The target was a DUF1840 domain-containing protein from Pseudomonadota.

Target sequence: MLVRFDSKVGAFSMFEKDARTMIKLMGHSDTIPGAILGADVEKTLQTFQTSLNEVAKQETQDRSTKSDDEEAEESVSVNRRAYPMLELLKKAAKHTETVMWDFDEKLV

Starting minibinder sequence: GVTIEEVEDILRRFYSKHKGVKLRIYEIEGNTLYFTIRVNGKELEGTLELDENDDVFIEFWYNDDYIFLSMEAAEMPEELDKFIEFLRRLQ

This is the structural model for those sequences.
């Protein structure tokens, strides 16, 4: 399933798994649908950036503590997956615009 | 690692097996591939970028919307299959 994030300053869709990760990084319960009001977007952006930095730090630490076994999983890093969400939050914060999300309605 | 030519081959083979889906790759520049997909009379513009970690980032534009997909190159057939099912339901 795809989830659409929508604001007056832009919109994008991504796979539900990645969308739920983004919502958690915003400091929100990963419920769908949901919204961040325009007045709250700047604080949400700061939370998102902090959360993203902490997850990136955790990923580095996890690699450092892994055994010699072939347990290293190749995965797209959270920083690279977060790109469209970060850009949307930056634009929405600049213009004080609400950001909403829901399952992409065309999937129903 | 994976080359853009291998990604191109995966993309062509994937879409060739899907009735009603027409892929046209019109430019490859470095590790970026530019294409269109026609589905149900709608044409989507897209770009695919392959990075040094064999990760693929695909952007689509359709109906004034933007779709951003990320996946490992090895996962392309499975992940793109989920996206094709989405496109077919846009009827």
């Amino acid at each position: 399933m795809l989830v659409r994030f929508d604001s007056k300053v832009g919109a994008f869709s991504m796979f539900e798994k990645d969308a739920r990760t983004m919502i958690k990084l915003m400091g929100h319960s990963d419920t769908i649908p949901g919204a961040i009001l325009g007045a709250d977007v700047e604080k949400t952006l700061q939370t998102f950036q902090t959360s993203l930095n902490e997850v990136a730090k955790q990923e580095t630490q996890d690699r450092s503590t892994k055994s010699d076994d072939e347990e290293a999983e190749e995965s797209v890093s959270v920083n690279r997956r977060a790109y469209p969400m970060l850009e949307l939050l930056k634009k929405a914060a600049k213009h004080t615009e609400t950001v909403m999300w829901d399952f992409d309605e065309k999937l129903v | 690692g994976v080359t853009i030519e291998e990604v191109e081959d995966i993309l062509r083979r994937f879409y060739s097996k899907h009735k009603g889906v027409k892929l046209r790759i019109y430019e490859i520049e470095g590790n970026t591939l530019y294409f269109t997909i026609r589905v149900n009379g709608k044409e989507l513009e897209g770009t695919l970028e392959l990075d040094e970690n064999d990760d693929v980032f695909i952007e689509f534009w359709y109906n004034d919307d933007y779709i951003f997909l990320s996946m490992e190159a090895a996962e392309m057939p499975e992940e793109l299959d989920k996206f094709i099912e989405f496109l077919r339901r846009l009827q």

Every structure and binding outcome described here was predicted by computation, not measured.

The first candidate made the edits Y66H and L69V in the binder's fifth strand. Tyr66 had rested against the target's Phe12 and shared a backbone hydrogen bond with its Ser13, while Leu69 lay on its Phe15. Predicted binding was reduced, so the starting design remained the incumbent. His66 kept the backbone bond but left Phe12. Val69 still reached Phe15, though the binder's Glu79 no longer did. The smaller side chains may have covered these aromatic rings less well.

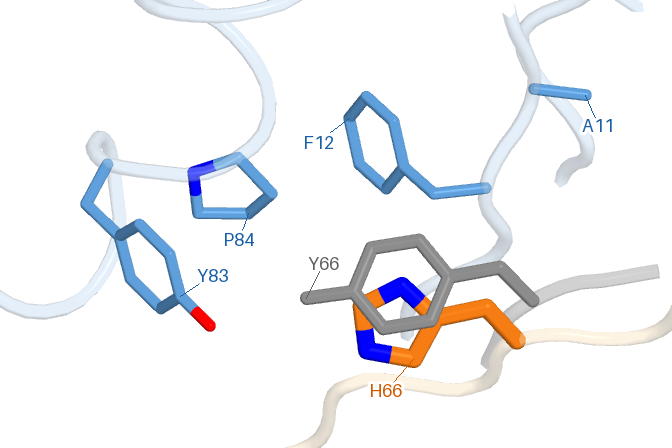
Y66H with target Ala11, Phe12, Tyr83 and Pro84, showing the old side chain in gray, the new in orange and the target in blue. The close-ups each come from a single predicted structure, whose polar contacts are dashed; a bond that most other predictions lack is treated as absent in the text.

The second candidate combined F57D, D65E and R89W. Phe57, in strand four, had packed against the target's Val76 and Arg80. Asp65, in strand five, formed salt bridges with target Arg4 and Lys106, and Arg89, in helix two, grazed target Lys106 and Leu107. The set was predicted to be strongly deleterious, and no reliable complex emerged. Placing a charge against a nonpolar valine was a plausible cause, though not an isolated one.

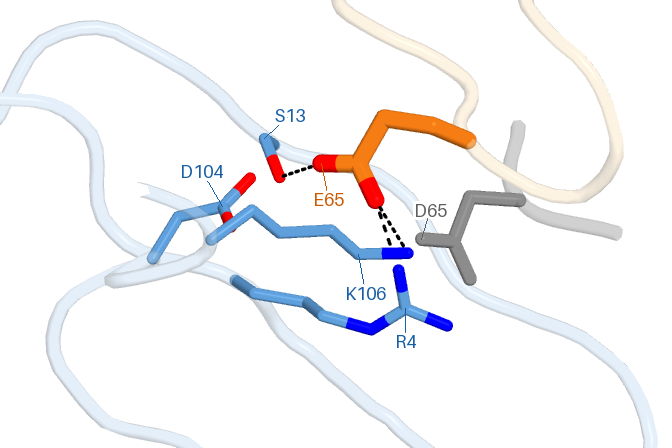
D65E with target Arg4, Ser13, Asp104 and Lys106.

Next came Y62I, L69F and L90I. Tyr62, in strand four, had brushed the target's Lys106, Leu90 near the binder's C-terminus leaned on that same lysine, and Leu69 met target Phe15. Predicted binding was greatly reduced, with no dependable placement of the binder. All the replacements were hydrophobic, so shape may have mattered, but there were no contacts to explain the result.

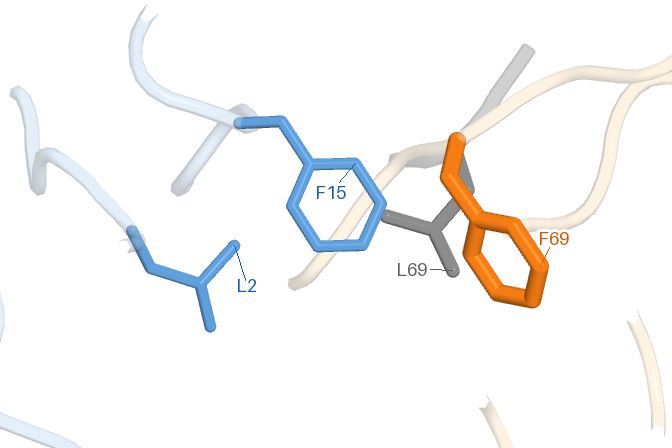
L69F with target Leu2 and Phe15.

L69E and L90W replaced the leucines lying on the target's Phe15 and Lys106, respectively. These edits were predicted to destabilize the complex severely, leaving its arrangement uncertain. Burying glutamate beside an aromatic ring sheds water with little compensation, and the bulky tryptophan may have added to the cost.

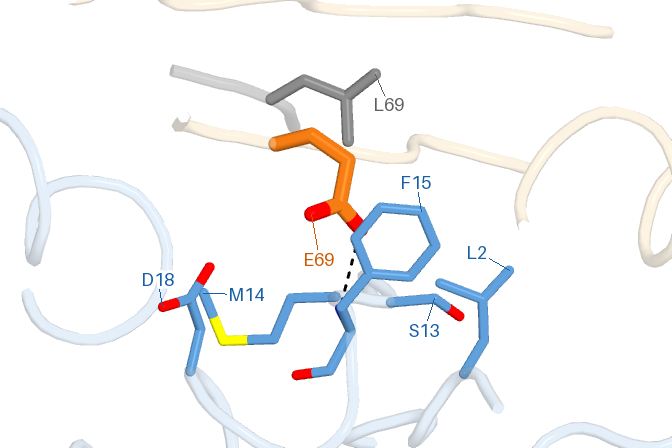
L69E with target Leu2, Ser13, Met14, Phe15 and Asp18.

Another candidate paired Y66Q with R89K. Tyr66 had engaged the target's Phe12 and Ser13, while Arg89 only skimmed its Lys106 and Leu107. Predicted binding was essentially unchanged, and the incumbent stayed. Lys89 remained marginal. Gln66 preserved the backbone bond, which needs no particular side chain, and the binder's Phe68 took over packing on target Phe12, perhaps offsetting the missing tyrosine.

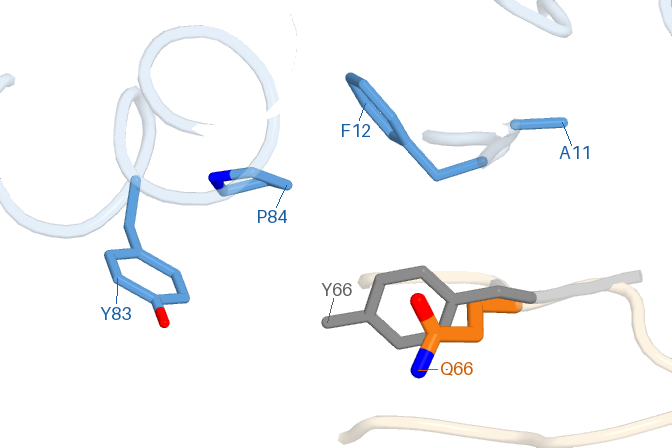
Y66Q with target Ala11, Phe12, Tyr83 and Pro84.

D65E was then tried with L69W, altering the aspartate that bridged to the target's Arg4 and Lys106 and the leucine on its Phe15. The pair was predicted to be neutral and was not kept. Glu65 retained Arg4 but lost Lys106 and approached the like-charged target Asp104. Trp69 stayed on Phe15 as the binder shifted, bringing its Ile67 onto target Leu2 and its Phe86 onto Phe15. Gains and losses apparently balanced, and a large ring at position 69 could evidently be accommodated.

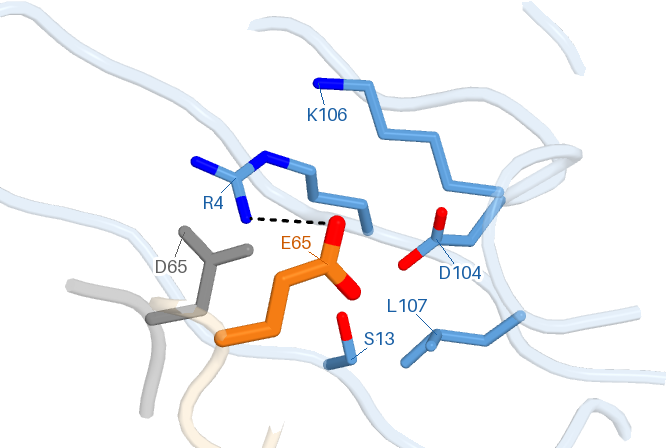
D65E with target Arg4, Ser13, Asp104, Lys106 and Leu107.

The following candidate carried S70A and E79D. Ser70, in strand five, had sat against the target's Arg81, and Glu79, in helix two, against its Phe15. Predicted binding was improved, making this the incumbent. Both new residues kept the same partners, so the contacts did not explain the gain. Removing a hydroxyl may have made close packing cheaper, but neither edit was tested alone.

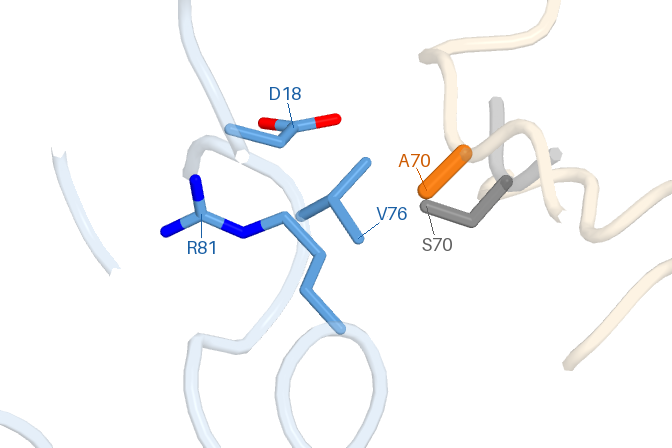
S70A with target Asp18, Val76 and Arg81.

On that background, E72K and K82E reversed two charges. Glu72, in strand five, had hardly reached the target's Glu74, Ser75 and Val76, and Lys82, in helix two, only grazed its Phe15. The edits were predicted to stabilize the complex and were carried forward. Lys72 settled against Ser75 and Val76, while Glu82 lay on Phe15 and hydrogen-bonded to the backbone of target Met1. The binder's Leu44 and Asp65 also gained contacts with the target's C-terminal tail. Lysine probably suited the acidic loop around Glu74, and glutamate the target's N-terminus.

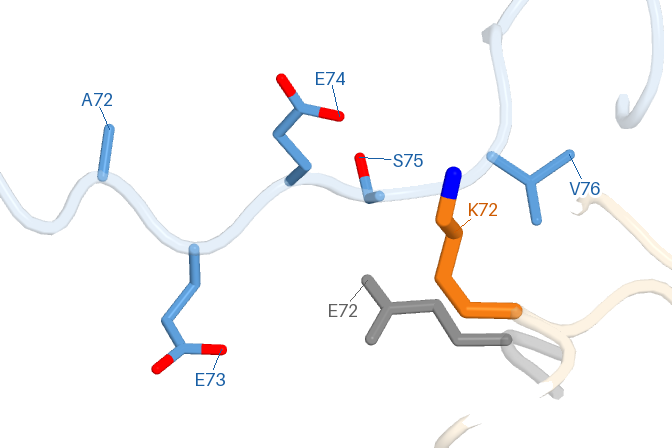
E72K with target Ala72, Glu73, Glu74, Ser75 and Val76.

F57Y and L69F came next, changing the ring on the target's Val76 and Arg80 and the leucine on its Phe15. Predicted binding was sharply reduced, and no trustworthy arrangement was found. The added hydroxyl may have fitted poorly. However, L69F had also appeared in an earlier candidate that fared this way, and since tryptophan had been tolerated there, bulk alone was no explanation.

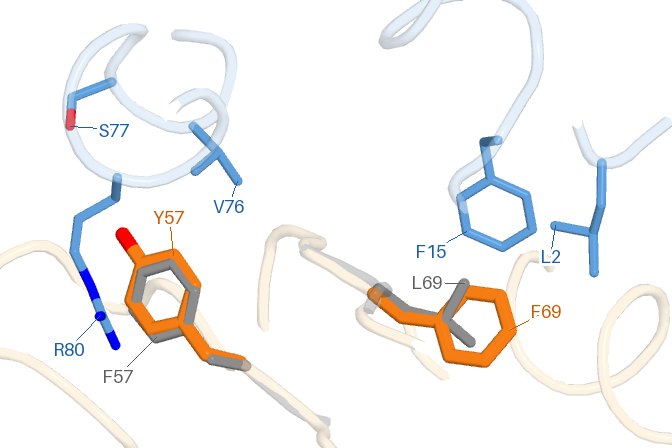
F57Y and L69F with target Leu2, Phe15, Val76, Ser77 and Arg80.

L69S and L90A shortened the leucine on the target's Phe15 and the one now touching its Lys106 and Leu107. This was predicted to be highly deleterious. Ser69 still met Phe15, but Ala90 held only Leu107, and the binder's Leu44 and Asp65 lost contacts with the tail. The small side chains probably offered too little nonpolar surface.

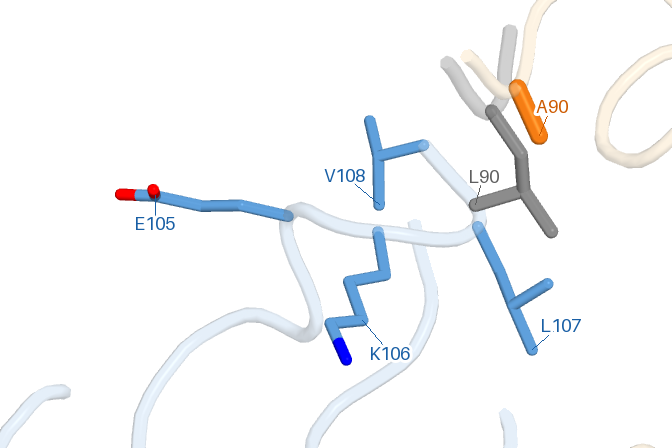
L90A with target Glu105, Lys106, Leu107 and Val108.

A further candidate brought together F57D, L69Q and E82S. Phe57 had covered the target's Val76 and Arg80, Leu69 and Glu82 both met its Phe15, and Glu82 also bonded to its Met1 backbone. The combination was predicted to destabilize the complex greatly, and the binder could not be placed with confidence. Polar groups at two hydrophobic contacts, together with a shorter reach toward Met1, likely removed too much.

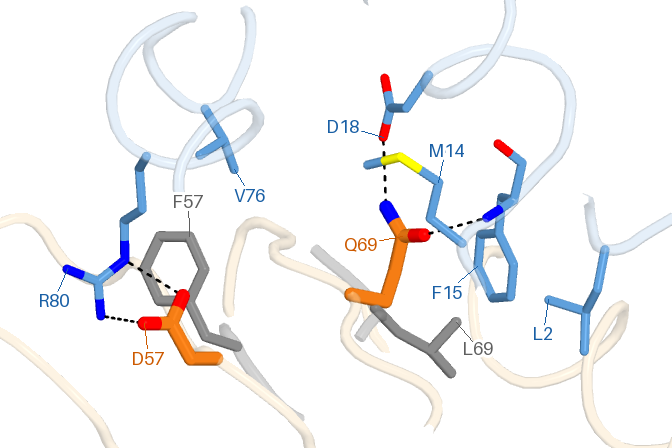
L69Q and F57D with target Leu2, Met14, Phe15, Asp18, Val76 and Arg80.

D65S, R88Y and L90V followed. Asp65 had bridged to the target's Arg4, touched its Leu107 and Val108, and hydrogen-bonded to the Val108 backbone. Arg88, in helix two, had no lasting partner, and Leu90 lay on target Lys106 and Leu107. Together the edits were predicted to be beneficial, and all passed into the new incumbent. Ser65 gave up the salt bridge but kept the hydrogen bond, Val90 added target Glu105, and Tyr88 made no steady contact. The binder's Lys42 reached Leu107, and its Asn63 bonded to the Val108 backbone. The more compact residues at 65 and 90 may have let the tail nestle closer.

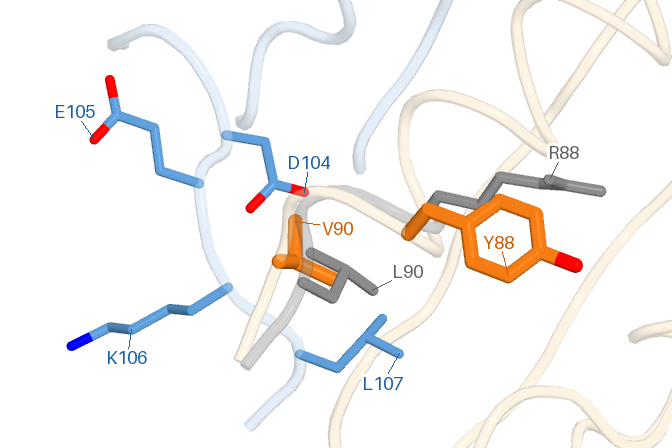
L90V and R88Y with target Asp104, Glu105, Lys106 and Leu107.

The next candidate introduced M71R and F83L. Met71, in strand five, had skimmed the target's Phe15 and Val76, whereas Phe83, in helix two, packed against its Leu2 and Phe15. Predicted binding was reduced. Arg71 formed a salt bridge with target Asp18, but Leu83 left Leu2 and scarcely reached Phe15, and the hold on the tail loosened. The new charge pair seemingly could not repay the lost packing.

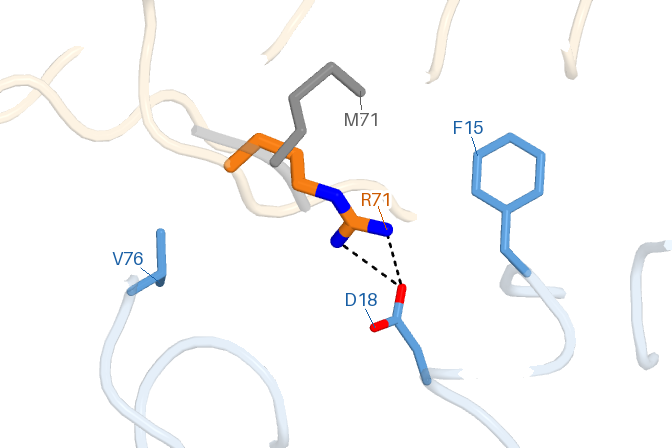
M71R with target Phe15, Asp18 and Val76.

G1S and E27K changed the binder's N-terminus and first strand, where neither residue had a stable target contact. They were predicted to be neutral and were set aside. The replacements also found no partner, presumably lying too far from the interface.

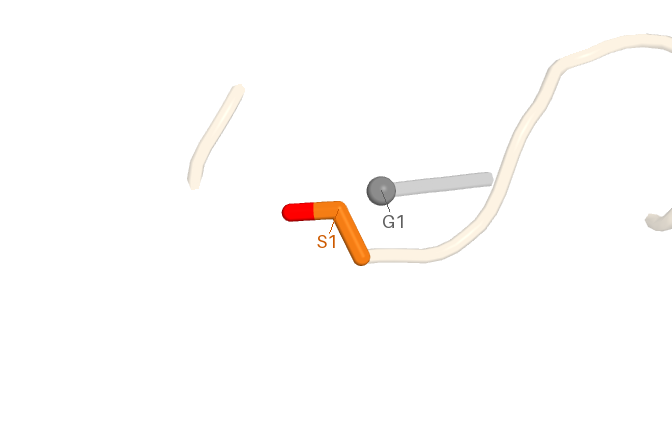
G1S, with no target residue near enough to draw.

In another candidate, D64I accompanied F68D. Asp64, in a loop, had lightly touched the target's Val108. Phe68, in strand five, lay on target Pro84 and shared a backbone hydrogen bond with target Ser13. Predicted binding was drastically reduced, with no credible complex. Aspartate is a poor strand former and a poor partner for proline's nonpolar ring, so it may have disrupted both interactions, though D64I could have contributed.

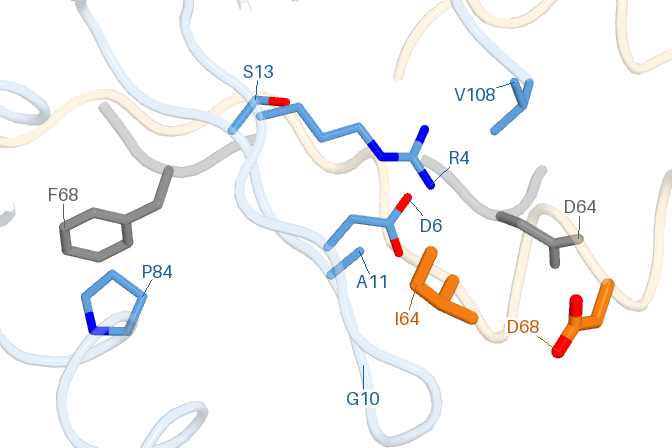
F68D and D64I laid onto the earlier design's pose, with target Arg4, Asp6, Gly10, Ala11, Ser13, Pro84 and Val108.

G1S was also paired with H18Q, both at loop positions lacking steady contact with the target. Predicted binding was about the same, and the incumbent stood. Neither new residue engaged the target, which probably explained the indifference.

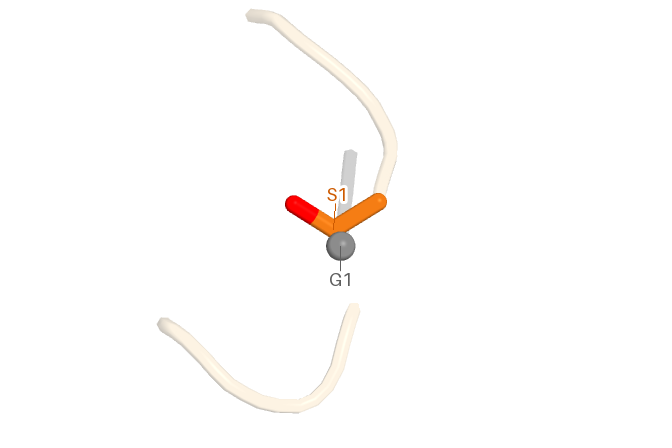
G1S, with no target residue within drawing range.

The best design overall thus carried D65S, S70A, E72K, E79D, K82E, R88Y and L90V. Its interface was modelled with confidence, and its predicted binding was greatly improved over the start.

Final sequence: GVTIEEVEDILRRFYSKHKGVKLRIYEIEGNTLYFTIRVNGKELEGTLELDENDDVFIEFWYNDSYIFLAMKAAEMPEDLDEFIEFLYRVQ

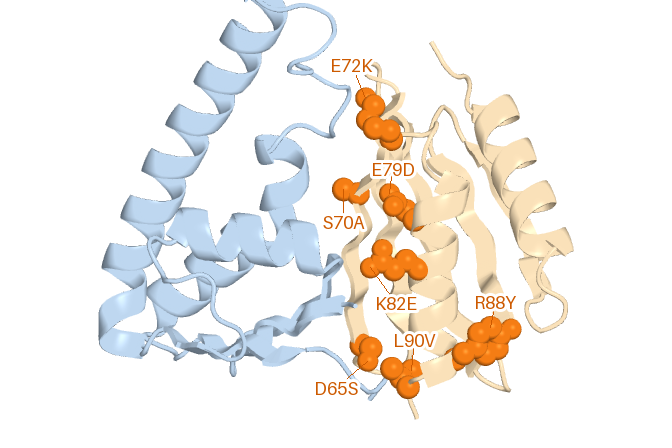
The whole final complex, with the target in pale blue, the binder in pale orange and side chains differing from the start as orange spheres.

The predictions favored a binder whose fifth strand paired with the target's Ser13 backbone through positions 66 and 68, surrounded by hydrophobic packing. That meant Leu69 on target Phe15, Phe83 on target Leu2 and Phe15, Phe68 on target Pro84, and Phe57 on target Val76 and Arg80. Around this core, they favored small Ala70, Lys72 at the acidic loop, and acidic Asp79 and Glu82 beside target Phe15, while the binder's Glu49 and Asp51 formed salt bridges with target Arg80. The target's tail was best held by compact Ser65 and Val90, helped by the binder's Asn63.

The predictions disfavored candidates with aspartate or tyrosine at 57, aspartate at 68, polar or smaller residues or phenylalanine at 69, or a salt bridge gained at the expense of aromatic packing. Because edits always came in groups, these preferences for individual positions remained inferences.